# Minibinder design against UDP-glucuronate decarboxylase

Target sequence: MSEQRAVILGAAGFIGSHLSDRFLAEGWRVTGVDNLITGTLRNLEHLAREPRFDFIQADVCAPLAISGRVDAVLDFASPASPVDYLRHPFETLHVGSVGVENALELARRSGAPFLLSSTSEVYGDPLEHPQRESYWGNVNPVGPRAVYDEAKRFAEAITVAYRRYREVPVRIARIFNTYGPRMRLDDGRVVPTFVAQALRGEPITVFGDGTQTRSFCYVDDNVEAIWRLLHSDCQEPVNVGDDHEMTVLEFAQAVQRLVGRTVPIEHRPLPQDDPRVRRPDLTRARERLGWAPRIGFEEGMRRTIDWFRAHV

Starting binder sequence: MSEEELREEVEELLRVIDEFKEMFGDLPPELLEEMREYVDENADSLTEEEIEKGYLELAQMYFQYYGG

Backbone model:
């Protein structure tokens, strides 16, 4: 009788805010939950007059006081920058453990599917390229990256346990590098860093000669994959990303061109080792979801730059 | 932020730099050591903004090398 309702943890974050938009556009109600440590209400300000959207500032590691109909639980609560998880190691571990269990219990008591935002970092320092979902990863379980990597690897394990032993329908998205509007300018990621530097008239800082490659998925393509995954019967992990590689230097040059400001590229030292690159194999997404990224880099970057120009 | 809170934040930044050096040994160690020395030598005068810029530079190195 009532509208379907999604609970989105991490709703004030980058991807969480775009997911909120997608669910609302599909006619759902959305309850957003965020502790606002890395998320910002600015990402949700366009929803201030949306009667189908409500927001709860809460710590997901505390019991979630959410009642009423819940038709999907999506967990996008986690810091993703190494600076964030080295500064907040226990919060990161607890979000990936207690926080995920609380979200799974909400899904279980509501009879709703649970979707986990996982990460390409579950693959660690991969020994194969590209990464298939069948690859078990190469992760130092007692290193400093373990805080984030093992938190997400544990989150996958407890999610699978709830599917197997508590009959919760689950979905697991292993999210690779994603870019678009509402990214943090101050988290050090390549795209927002280059855009911010160029818009401010500062040199674009490229480490090394810039020949290392990256692949970036535009956020609308990511949201489409997550939407399809939620509505699929695929309970195994699915890589979500773009497999088109570009060099870091090509990214810097594209930003120079698209911003339309002549800023220098300033090179900083980096060792000439093999870069550790994460690039998704997208076979499972194509076969199980009928999904592939559709938005090309130039169009995605134009939309991203337009957003930062209007909001900086 | 109080002076005591800023001092605690500087000590945290130094700790994070040391962890980067040990655990991301493929990053440029001379640059990390130079950053560490600068932060240590200026510990009593760093502003909150300068501390956050330090964290930002560490993150930029990571993302351009490791691709995470």

All complexes described here were computed models, and the binding outcomes drawn from them were predictions, not measurements.

## Helix 1 and the adjoining loop

The first candidate combined F20H with L27V and ranked about level with the starting sequence. On binder helix 1, F20 had rested against target P82 and L86, which histidine only grazed. In the loop, valine lost the faint contact of L27 with target L270 and P271. New packing by binder F24, P29 and A59 may have compensated. Neither mutation was kept.

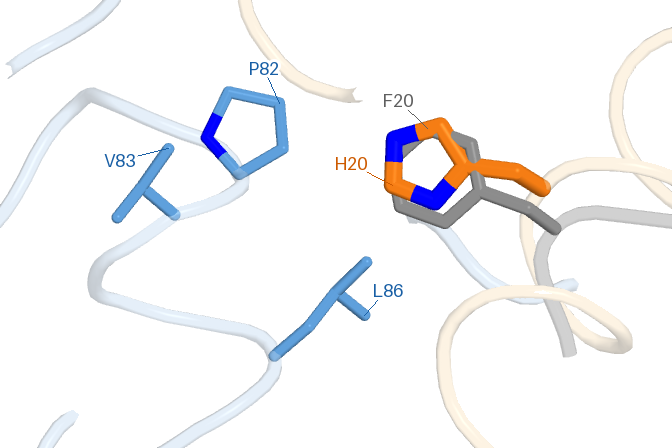
F20H beside target P82, V83 and L86, with the old side chain in gray, the new one in orange and target residues in blue. Throughout, dashed lines are the polar contacts of just the one model drawn; only those that persist from model to model count as bonds in the text.

## The binding face of helix 3

Y62K with Q64A left the ranking essentially unchanged, so the parent sequence, the best design so far, stayed in place. Lysine replaced a hydrogen bond to target E121 with a salt bridge, but sat near the positive target R278. Alanine gave up glutamine's hydrogen bonds to the target backbone at T205 and F207, along with packing against F194 and V206. The contacts did not explain why these losses cost so little.

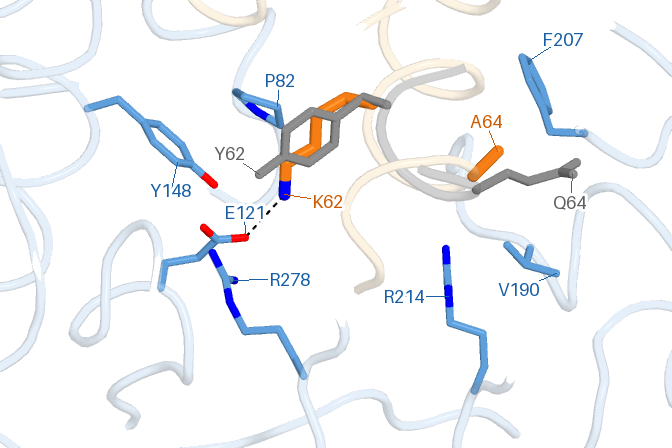
Q64A and Y62K among target P82, E121, F207, R214 and R278.

The candidate carrying E52I and Q60L ranked far worse and was dropped. In the parent sequence, E52 formed a salt bridge with target R87, and Q60 lay against target G188 and T193. The mutant could not be placed reliably on the target, so its contacts were unknown and neither mutation could be singled out.

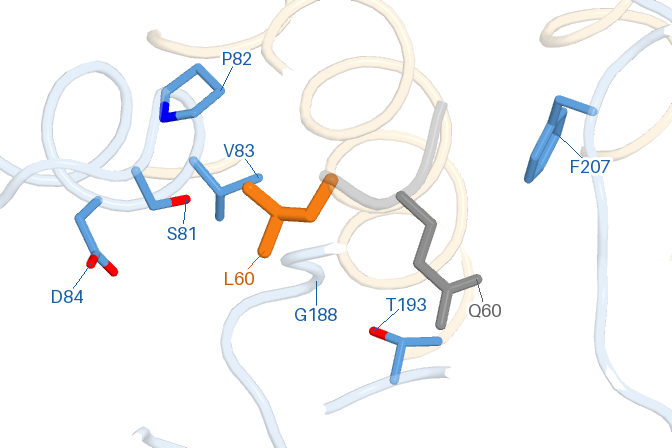
Q60L, overlaid on the parent's pose, near target G188, T193 and F207.

A59M alone made no real difference to the ranking. Alanine had scarcely reached the target, whereas methionine packed against target S81, V83 and D187, and binder E12 gained a salt bridge to target R87. Filling this space with a nonpolar chain was apparently not enough, and the parent sequence stood.

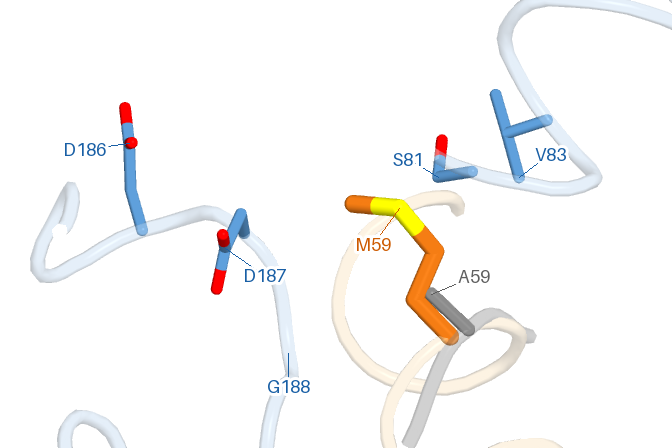
A59M next to target S81, V83 and D187.

Pairing E52Y with A59M also produced a near tie. Methionine again filled the space by target S81, V83 and D187, while tyrosine lost the salt bridge to target R87 and found no stable partner. That bridge therefore looked dispensable, at least in this setting. The pair was not retained.

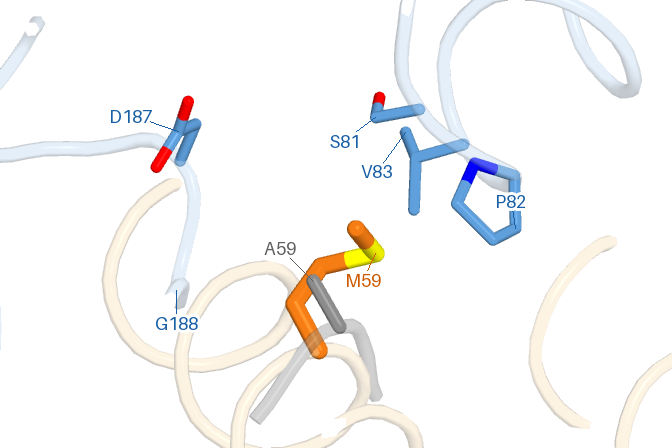
A59M with target S81, P82, V83, D187 and G188.

The single mutation M61L ranked better and entered the parent sequence. Leucine lay against target F207, as methionine had. Binder Q60 now reached that ring too, binder Y65 hydrogen-bonded to the backbone of target D274, and binder E12 paired with target R87. The branched, less flexible leucine may have seated the helix more favorably against the aromatic surface.

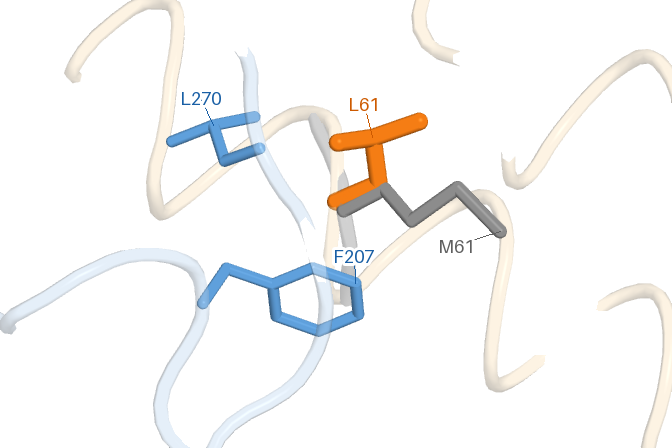
M61L beside target F207 and L270.

## The loop and the C-terminal tail

With L27Y and G68D added, the design ranked better, and both were carried forward. Tyrosine only brushed target P271, like the leucine before it. The backbone of binder residue 68 exchanged a hydrogen bond to target R278 for bonds to N177 and R189, although the aspartate lay near the negative target E121. Binder Y62 gained a hydrogen bond to target R145, while binder G67 lost its bond to target N177 and the E12 bridge disappeared. A repositioned tail was a plausible cause, but neither mutation was tested alone.

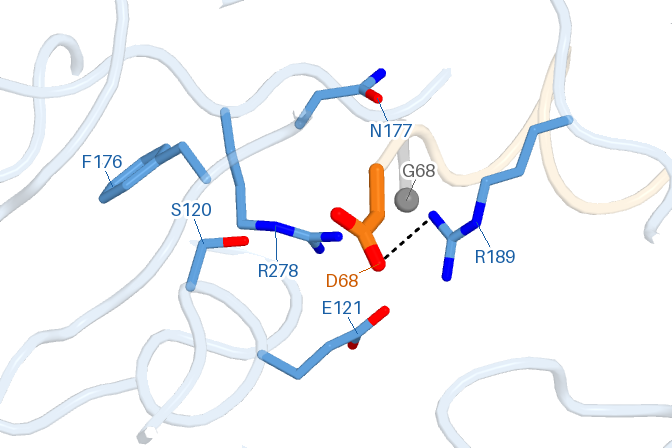
G68D among target E121, N177, R189 and R278.

## Helix 3 and its flanking contacts

Q60M ranked on a par with the new parent sequence and was not adopted. Methionine preserved glutamine's packing against target G188 and T193 and extended it to F207. The result suggested that the amide at this position was not essential, and that extra nonpolar contact offered little.

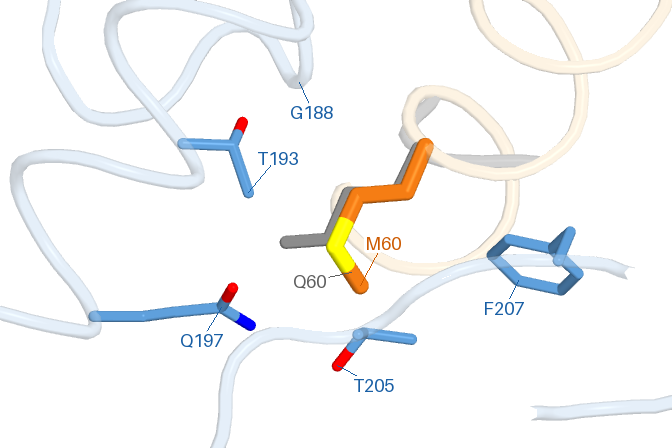
Q60M near target G188, T193 and F207.

Y55M together with Q60L ranked worse, and both were discarded. Methionine touched target V83 and R87, as tyrosine had. Leucine left target G188, kept T193, and added V190, T205 and F207, so wider contact did not translate into better predicted binding. Q60L had now appeared in two poorer candidates. Its branched shape may have fitted less well than glutamine or methionine, though a second mutation accompanied it each time.

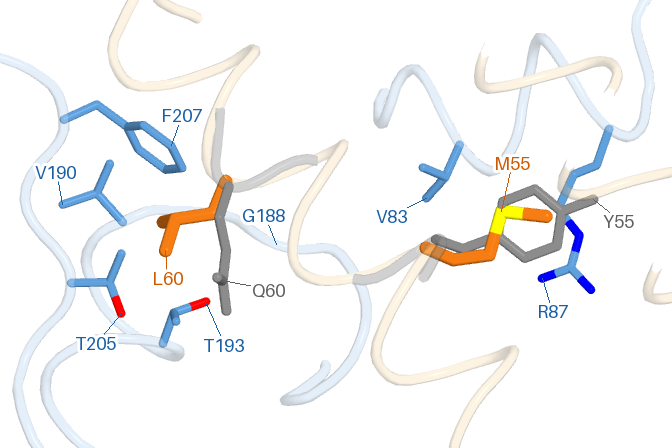
Q60L and Y55M with target V83, R87, V190, T193 and F207.

A candidate with Y55R and Y66Q ranked far worse than the parent sequence, which was retained. Arginine lost tyrosine's contact with target V83 and put a positive charge beside target R87. Binder Y66 had lain against target R145 and R276, but glutamine hardly reached them, and binder Y62 lost its hydrogen bond to R145. Aromatic rings pair well with arginine's flat, charged group, so ring loss, charge repulsion or both could have been responsible.

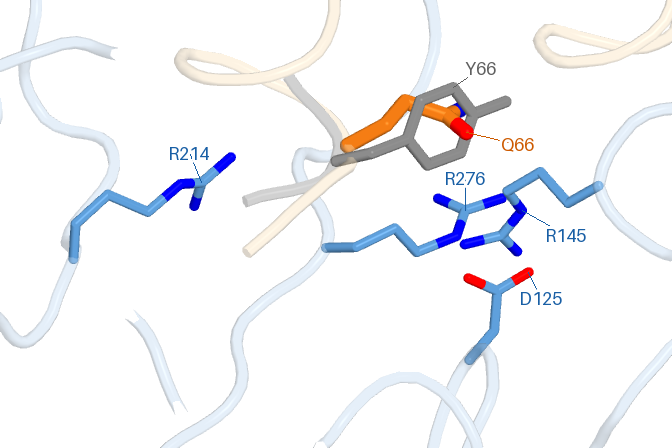
Y66Q beside target R145, R214 and R276.

Introducing L56F and A59N gave a candidate that ranked better and became the parent sequence. Leucine had touched only target D186, while phenylalanine also covered D187, G188 and T193. Asparagine kept alanine's contact with target V83 and formed hydrogen bonds to target S81 and the backbone of V83 and D187. The salt bridge to target R87 passed from binder E52 to E12. A small amide seemed suited to these exposed polar groups, where methionine had brought no gain, but its effect could not be separated from that of F56.

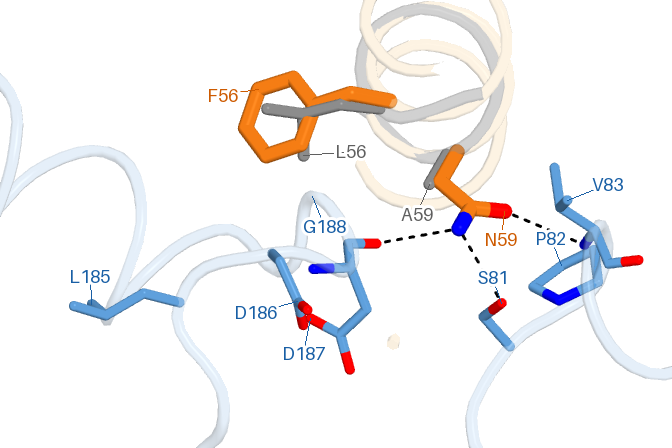
A59N and L56F by target S81, V83, D186, D187 and G188.

Y62M plus Y66W ranked worse and was set aside. Methionine stayed against target P82 but lost tyrosine's hydrogen bonds to target E121 and R145. Tryptophan kept contact with target R145 and hydrogen-bonded to D125, yet no longer lay against R276, whose backbone bond to binder Y65 also vanished. Losses at either position might have outweighed the new bond.

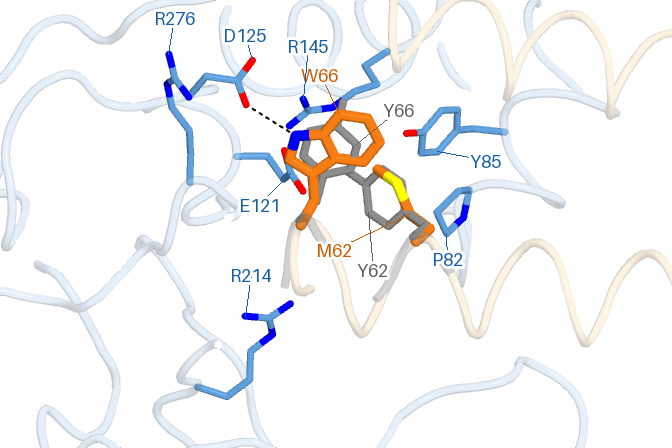
Y66W and Y62M among target P82, E121, D125, R145 and R276.

When P29T was combined with N59E, the design ranked worse, leaving the parent sequence unchanged. In the binder loop, threonine kept proline's contact with target P271 and added L270. Glutamate still hydrogen-bonded to target S81, but lost the bonds to the V83 and D187 backbone and approached the negative target D84. Unlike an amide, a carboxylate cannot donate hydrogen bonds, which made N59E the likelier cause, although it was not isolated.

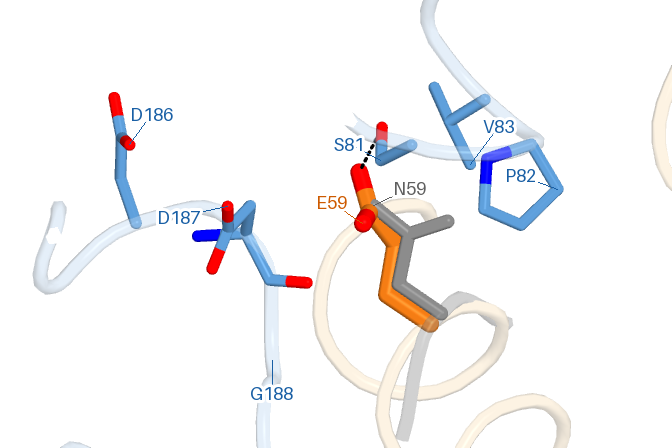
N59E next to target S81, V83 and D187.

Q60R and Y62F together ranked about the same as the parent sequence and were not kept. Arginine retained glutamine's contacts with target G188 and F207 and added hydrogen bonding to T205, though near the positive target R268. Phenylalanine preserved the packing against target P82 and R145 without tyrosine's hydrogen bonds. Either the hydroxyl mattered little or the two mutations offset each other.

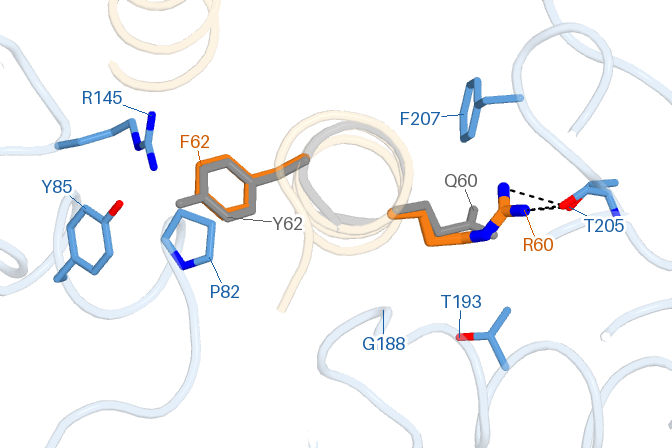
Q60R and Y62F with target P82, R145, T193, T205 and F207.

The combination of E19W and Y66E ranked far worse and was rejected. Tryptophan touched target L86, as E19 had, but binder R15 and V16 lost their hold on that residue. Glutamate at binder position 66 formed salt bridges with target R145 and R276, yet sat near the negative target D125, and binder Y62 lost its bond to R145. Charge pairing may have been a poor substitute for the tyrosine ring, or the bulky tryptophan may have disturbed helix 1.

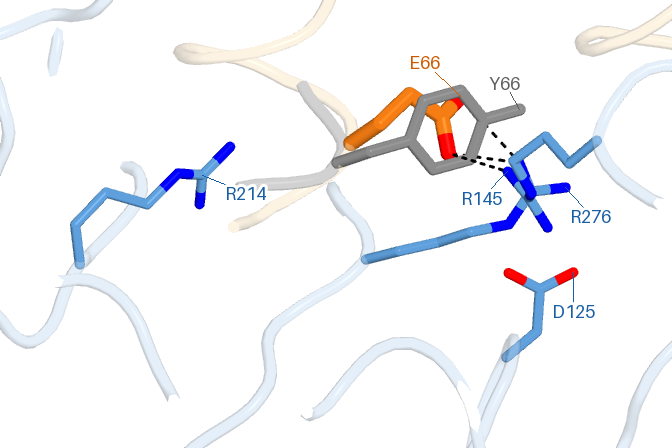
Y66E beside target D125, R145 and R276.

## The interface as a whole

The best design carried L27Y, L56F, A59N, M61L and G68D. It ranked far better than the starting sequence, and its interface was predicted with confidence.

Final binder sequence: MSEEELREEVEELLRVIDEFKEMFGDYPPELLEEMREYVDENADSLTEEEIEKGYFELNQLYFQYYGD

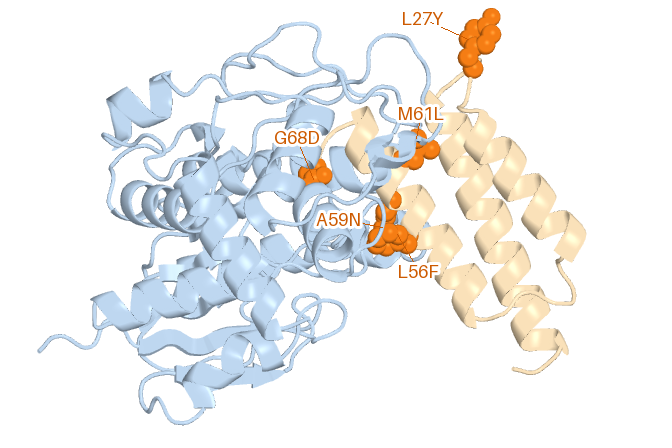
The final complex, with the target in pale blue, the binder in pale orange and side chains that differ from the start as orange spheres.

The predictions favored an interface carried by binder helix 3. Leucine at 61, against target F207, was the only improvement traced to a single mutation. An aromatic ring at 56 and a small neutral amide at 59 were favored as a pair, covering the target's D186 to G188 loop and hydrogen-bonding around S81. Y27 and D68 were likewise favored together, with the tail's backbone bonded to target N177 and R189.

Binder Y55, Y62, F63, Y65 and Y66 supplied aromatic packing, while helix 1 covered target L86 and P144. Positions 62 and 64 tolerated some change within paired mutations, and position 60 accepted glutamine, methionine or arginine. The predictions argued against replacing Y55 or Y66, placing leucine at 60, or setting a positive charge at 55 beside target R87 or a negative one at 59 beside target D84, although each of these warnings came from candidates with two mutations.